# Edits to a minibinder against a bacterial PIN domain protein

The starting design is a helical, 68-residue minibinder that rests its first, second and fourth helices against a bacterial PIN domain-containing protein. All structures here are computed models, so every effect on binding is a prediction rather than a measurement.

Target sequence: MTESETPFYFFDTSALLKRYHPEIGSEVVDAVFDLAVAVRVISDISIIEIYSAFARHVRVGDVTREDFQAAKLELDSDIQDGRLLVIALSDADKAEAASLIESHGMTRALRTLDALHLAVMKRLGAARIHAVYCADQSLSAVLSAEGFNVIDPEAPPASDT

Starting design: LEKVDKDLKENPDALKAYRAQQKAVANGSDDAEDKLLDLKKATKGNKVLMDFVAKVEAPFRAQRAKNQ

Computed backbone of the complex, before any changes:
């Protein structure tokens, strides 16, 4: 018997961006956002990362400034309506992130922001998180080593069948 | 869960209460109990949703007792 039947998903920015910028894997992410029963979470620094990614897309000519403003409104709507829950970073998460960099960062790249996201995920708990959506291969390897179920929206598993 | 998902979509007040309850739990908010009670009220009369809310309530109650 499973402890929880509520689908609870954490989104890395590499996956979350696909909701606001059509690309490979967007259909997988959109399907998850269509699940009313699902809980979808990010850390609060993910908002800054989404802004940074969209700013880059404007700079390189992939989207217009108007497209950026539309994506910003859509993200704000998802947060305001509770489709996307934002978990505030704590001082304990910062300490845990430093420990995670010490544990993993000497053998593979674990960037500061990724370590902070991982600290939040560890605080929420692998038992609570049904899956982490992540398209970053390096981060996915660390997440798997930490016991998280990782789904790459660009290469989704043959899940549920 | 398909029936729960469908019924949440068809009951906007229940969906709103569900999201509020999940947010309060995730953030450790002092009003998480109130949000659970709001959810129970918003799902009253829908057996599928009431059964689901009971499954939401049980872990919440167990965690609150553990934290005391």

Target residues are labelled as such, and all others belong to the binder. V4, D5, L8, K9, L15, Y18 and F52 gather around target loop residues L35, A36 and V37, with D5 and Y18 hydrogen bonding to the loop's backbone. Helix 2 continues across target strand residues V39 and L85, while K55 in helix 4 pairs with target E5. Each round edits the parent sequence, meaning the best design so far.

Round 1. Y18K/K55G replaces a helix 2 tyrosine lying against target V37 and the lysine paired with target E5. The variant comes out far behind in the prediction. K18 hydrogen bonds to the backbone of target A36, V37 and A38, but G55 has no stable contact. The extra bonds apparently cannot offset losing an aromatic ring, placing a flexible glycine in helix 4, or both.

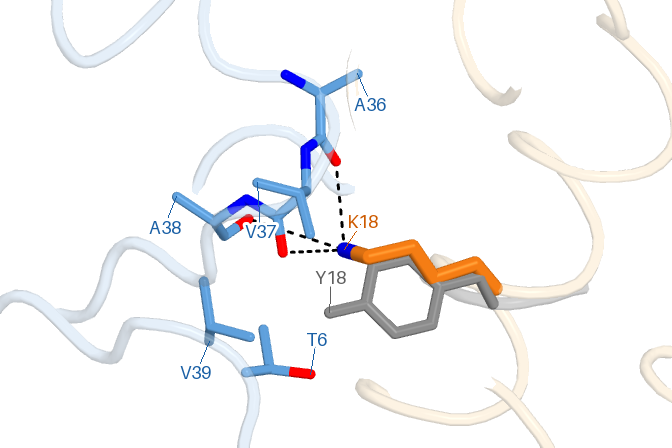
Y18K beside target A36, V37 and A38, with the old side chain gray, the new one orange and target residues blue. Throughout, dashed lines are the polar contacts of just the one model drawn; the text follows the consensus of the predictions, so the two can differ.

Round 2. A26G/K55A alters a helix 2 alanine that grazes target L85 and I87, along with the salt bridge partner of target E5. The pair is predicted to be damaging. G26 grazes only target I87, and A55 rests against target S4. Reduced nonpolar surface, a looser helix or the missing charge could each contribute.

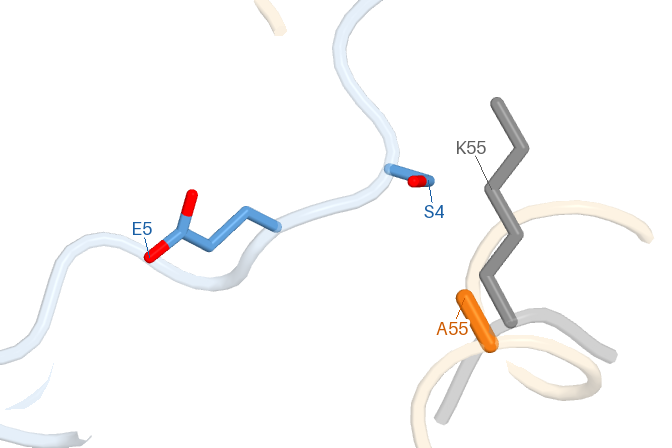
K55A beside target S4 and E5.

Round 3. L1M/Q63Y changes the terminal leucine, which touches target P7, and a helix 4 glutamine with no lasting contact. The edits are predicted to be tolerated, without gain, and are not kept. M1 moves to target V37, D5 loses its packing there, and Y63 stays off the interface, suggesting an even trade.

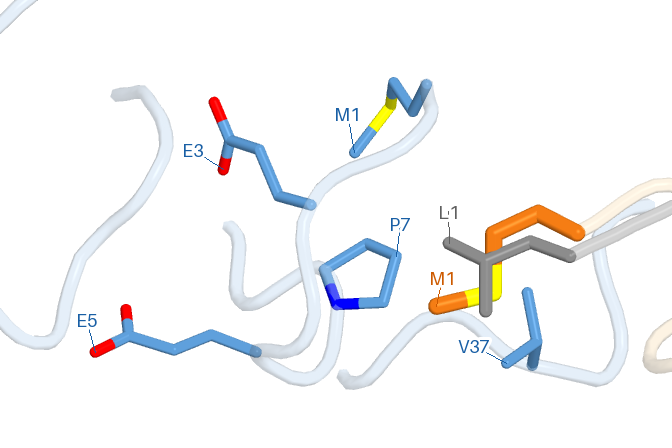
L1M near target E5, P7 and V37.

Round 4. L1R/K9H replaces the leucine on target P7 and a helix 1 lysine that touches target A36 and bonds to the backbone of target D34. The variant is expected to be a much weaker binder. H9 preserves both contacts, but R1 finds no partner. D5 and L8 lose their packing on target V37, and the Y18 hydrogen bond shifts from there to target T6. This loosened hold on the loop plausibly explains the drop.

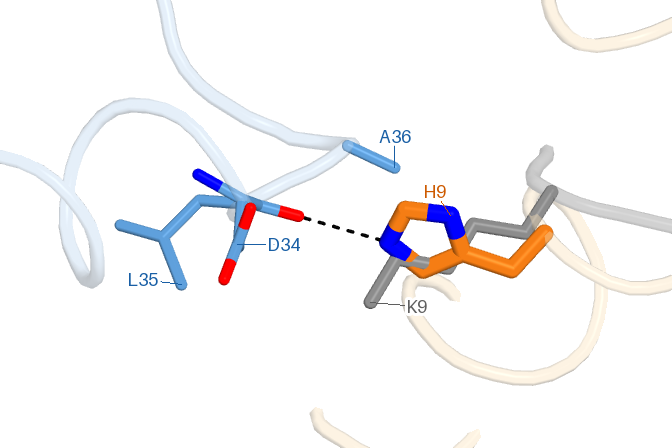
K9H beside target D34, L35 and A36.

Round 5. L1K/L8D/L15T exchanges three leucines: L1 on target P7, L8 on target A36 and V37, and L15 on target A36. The design underperforms severely in silico. It cannot be placed reliably on the target, so its contacts are unknown. Charged and polar side chains probably make poor cover for this nonpolar patch.

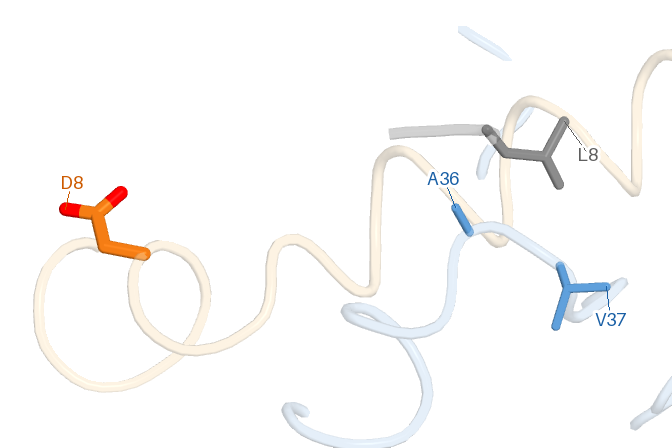
L8D near target A36 and V37, with the variant superimposed on the parent's pose.

Round 6. L8F/R19H/F52I edits two residues touching target V37, plus R19, which lies on target G82 near the like charges of target R40 and R83. The combination is predicted to be highly damaging. No dependable binding arrangement emerges. Reshaping L8 and F52 may spoil the fit around the loop even though both stay hydrophobic, but R19H could also be responsible.

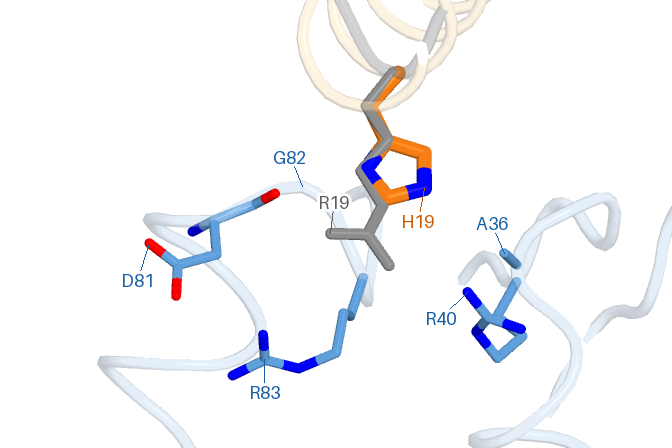
R19H near target R40, G82 and R83, with the variant overlaid on the parent's pose.

Round 7. L1M/K23S/V56L changes residues that respectively meet target P7, meet target L85 and brush target T6. The variant comes out about level in the prediction, and the parent sequence stays. M1 touches target E5 and V37, while S23 and L56 keep their predecessors' contacts, consistent with a largely unchanged interface.

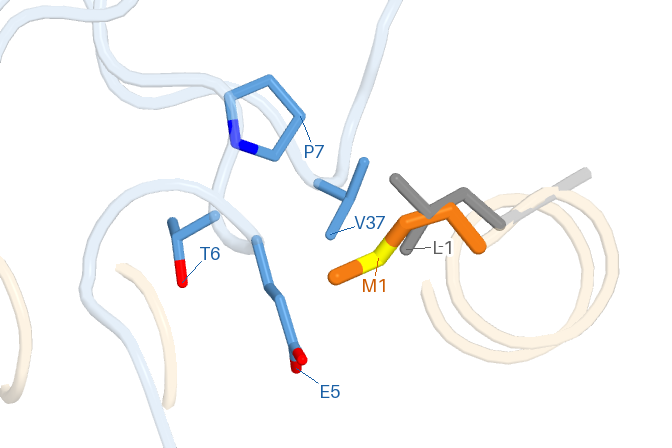
L1M among target E5, T6, P7 and V37.

Round 8. N27K/A58E replaces a helix 2 asparagine skimming target V86 and I87 and a helix 4 alanine without a steady partner. The result is expected to be a weaker binder. K27 gains a hydrogen bond to the backbone of target V86, Y18 gains one to target T6, and E58 remains unengaged. These contacts do not explain the decline.

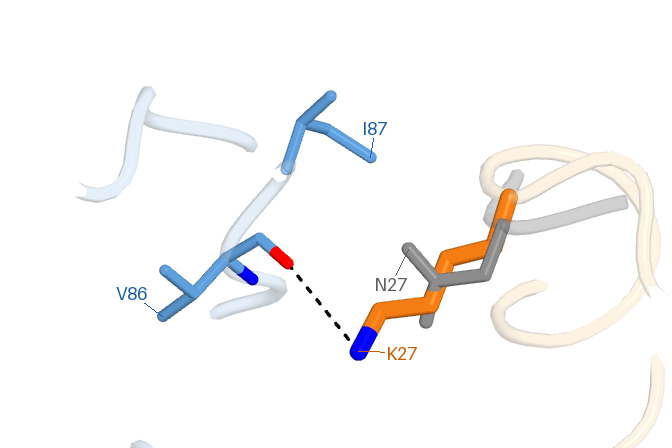
N27K beside target V86 and I87.

Round 9. D5N/K23F alters the helix 1 aspartate that spans target L35 to V37 and the helix 2 lysine on target L85. The variant underperforms in silico. N5 retains both backbone hydrogen bonds but packs only against target L35, and F23 adds no new partner. Thinner coverage of the loop is one possible cause.

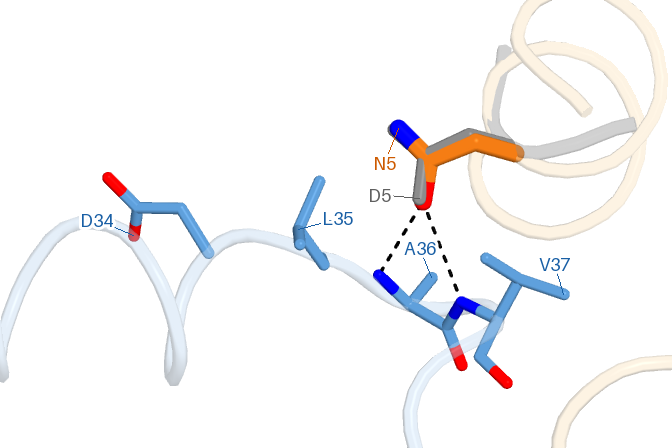
D5N beside target L35, A36 and V37.

Round 10. Y18E/R19N changes helix 2 neighbors that rest on target V37 and G82, respectively. The design falls far behind in the prediction. Its position on the target is uncertain. Putting a carboxylate where a ring covered a valine is a likely liability, though the two edits cannot be separated.

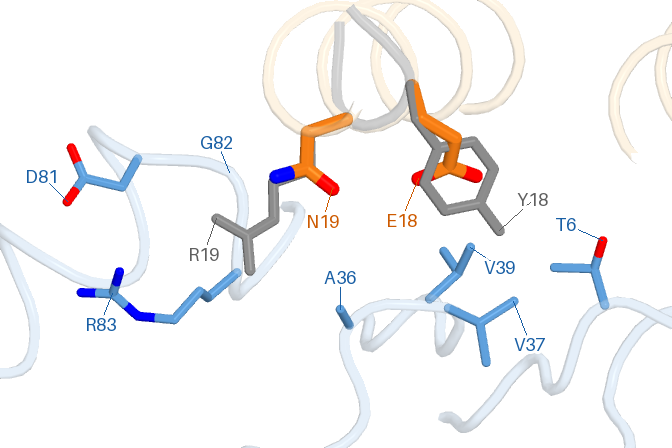
Y18E/R19N near target V37, G82 and R83, with the variant placed in the parent's pose.

Round 11. Q21F/V56L/P59D edits Q21 in helix 2 and P59 in helix 4, neither in steady contact, and V56, which brushes target T6. The set is predicted to be advantageous, and all three edits enter the parent sequence. F21 stays off the target, L56 still brushes target T6, and D59 just reaches target S4. Such light contacts explain little. Removing a proline may stabilize helix 4, but no variant isolates that effect.

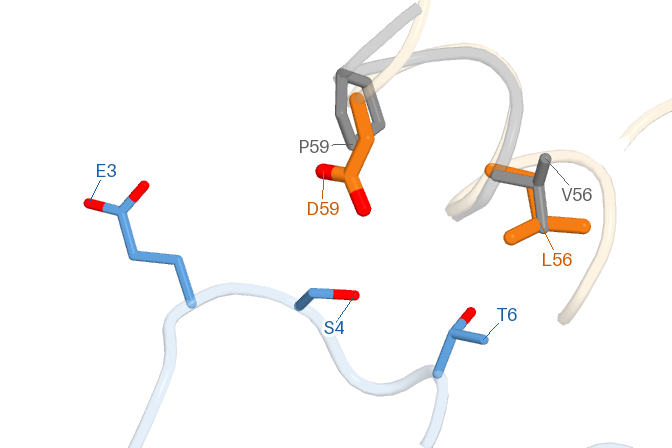
V56L/P59D near target E3, S4 and T6.

Round 12. Y18F/Q22G/K55E replaces the residues engaging target V37, V39 and E5, in that order. The variant underperforms the new parent sequence in silico. F18 touches target P7, V37 and V39 but lacks the hydroxyl for the backbone bond, and G22 and E55 make only glancing contacts. These losses seem to outweigh new packing by R19, V25 and A26 on target R83, F8 and I87.

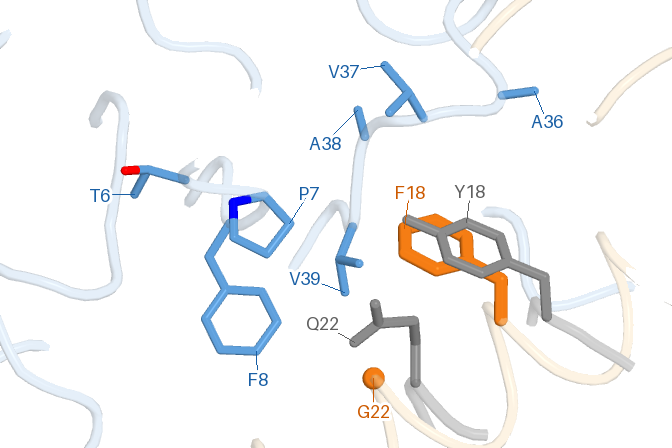
Y18F/Q22G near target P7, F8, V37 and V39.

Round 13. D5S/L8Q changes two helix 1 residues that both cover target A36 and V37. A far weaker binder is expected. The model yields no trustworthy placement. A shorter side chain at position 5 and a polar one at position 8 probably leave the loop poorly enclosed.

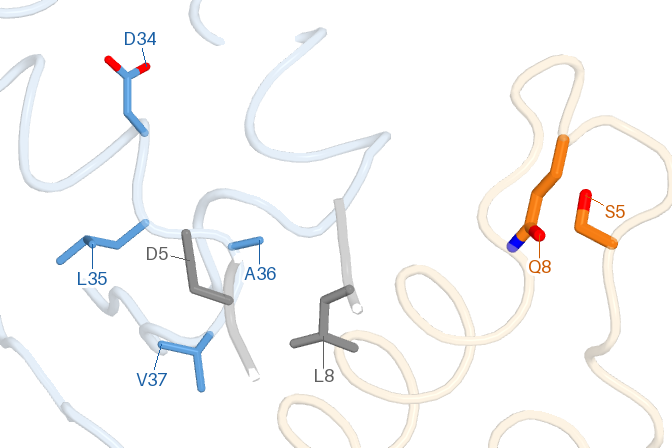
D5S/L8Q near target L35, A36 and V37, with the variant superimposed on the parent's pose.

Round 14. D5E/L15F/K55N edits the aspartate on target L35 to V37, the leucine on target A36 and the lysine paired with target E5. The combination is predicted to be strongly damaging. The binder's E5 and F15 keep the loop contacts, N55 disengages, and R19 moves from near target R40 onto target D81. Extra bulk may strain the fit at the loop, and the lost contact at position 55 may add to the cost.

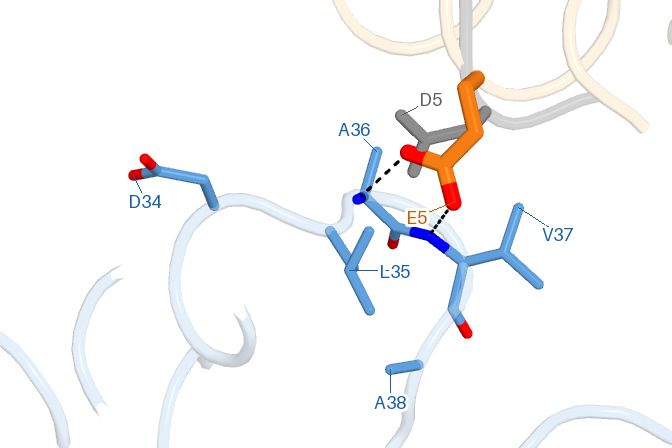
D5E beside target D34 through A38.

Round 15. D5E/K23I lengthens the same loop-binding aspartate and replaces the lysine on target L85. The variant comes out behind in the prediction. Both new residues keep the old partners, so the contacts offer no explanation.

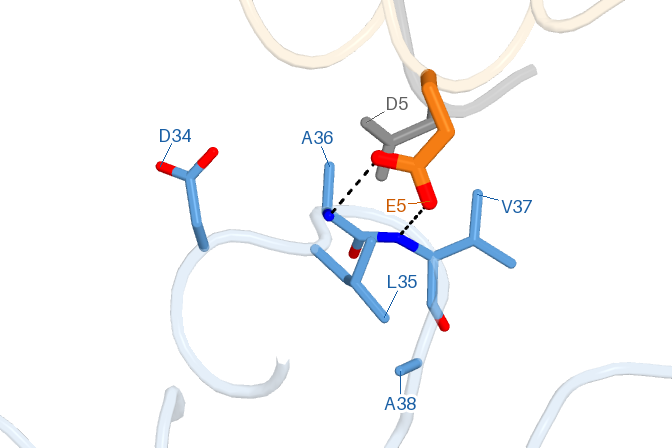
D5E with target L35, A36 and V37.

Round 16. N27V/L56T alters two peripheral residues, one skimming target V86 and I87 and the other target T6. The design underperforms by a wide margin in silico. V27 skims only target I87, and T56 loses contact. As in round 4, target V37 loses its packing with D5 and L8, and the Y18 hydrogen bond moves to target T6. Edits at the rim thus appear able to unsettle the center.

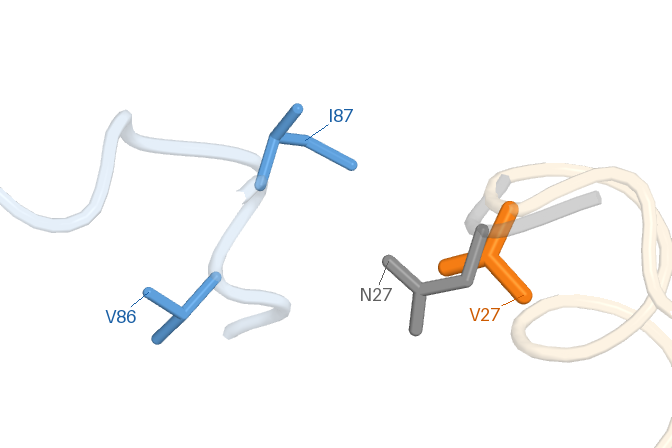
N27V beside target V86 and I87.

Round 17. L1N/D5V/D59E changes L1, now on target P7 and V37, the loop-binding D5, and D59, which grazes target S4. The variant is expected to be a much weaker binder. N1 scarcely reaches target V37, and V5 loses both backbone hydrogen bonds. E59 approaches the like-charged target E5, whose salt bridge with K55 disappears, and K9 stops packing on target A36. Missing hydrogen bonds and charge repulsion are both plausible causes.

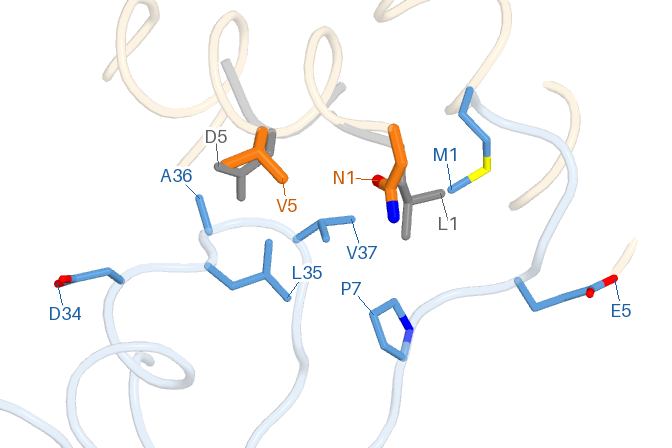
L1N/D5V near target P7, L35, A36 and V37.

Round 18. L1M/A26V replaces the leucine on target P7 and V37 and the alanine that lightly touches target L85, I87 and R128. The variant outperforms the parent sequence in silico, and both edits are kept. M1 meets target E5 and V37, and V26 settles against target F8, L85 and I87, although the K55 salt bridge is lost. Since variants carrying L1M were level in rounds 3 and 7, fuller packing on this hydrophobic strand surface is the likelier reason, but A26V is not tested alone.

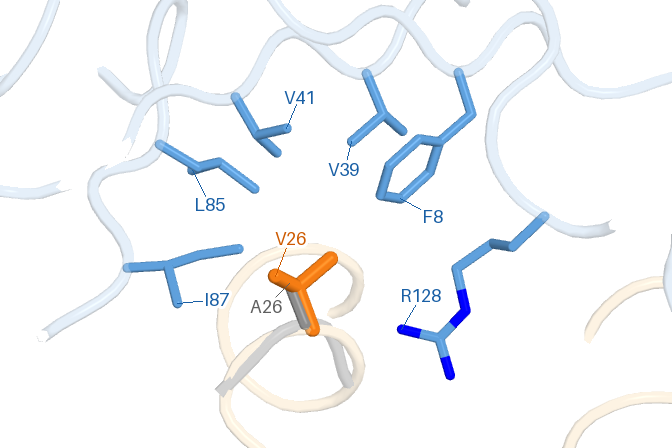
A26V among target F8, L85 and I87.

The best design overall comes from round 18 and carries L1M/Q21F/A26V/V56L/P59D. It comes out far ahead of the starting design in the prediction, with a confidently modelled interface in which D59 now touches target E3.

Final design: MEKVDKDLKENPDALKAYRAFQKAVVNGSDDAEDKLLDLKKATKGNKVLMDFVAKLEADFRAQRAKNQ

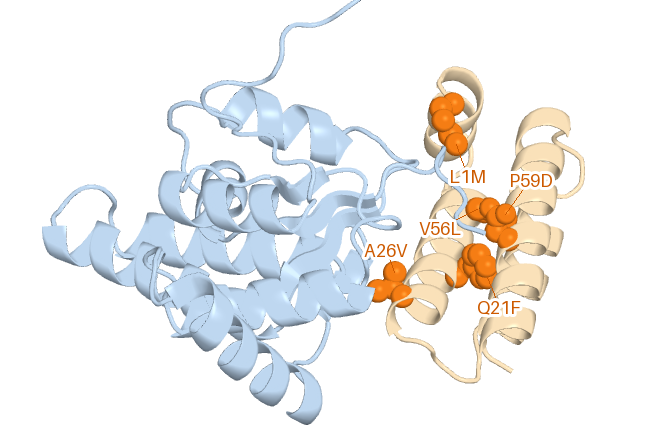
The final complex, with the target pale blue, the binder pale orange and side chains that differ from the start as orange spheres.

The predictions favor a binder that encloses target A36 and V37 with nonpolar side chains while hydrogen bonding to their backbone. L8, L15 and F52 supply packing, D5 and Y18 supply both packing and bonds, and K9 adds a bond to target D34. Along the strands, they favor keeping Q22 on target V39, a contact from position 23 to target L85, and a compact hydrophobic residue such as V26 against target F8, L85 and I87. Leucine or methionine suits position 1, and the K55 salt bridge appears dispensable, although every variant replacing that lysine falls behind. Because edits always come in groups, the cautions are inferences: avoid polar or bulkier replacements for L8 and L15, substitutions at D5 or Y18, glycine in the contacting helices, and peripheral changes that loosen the modelled hold on target V37.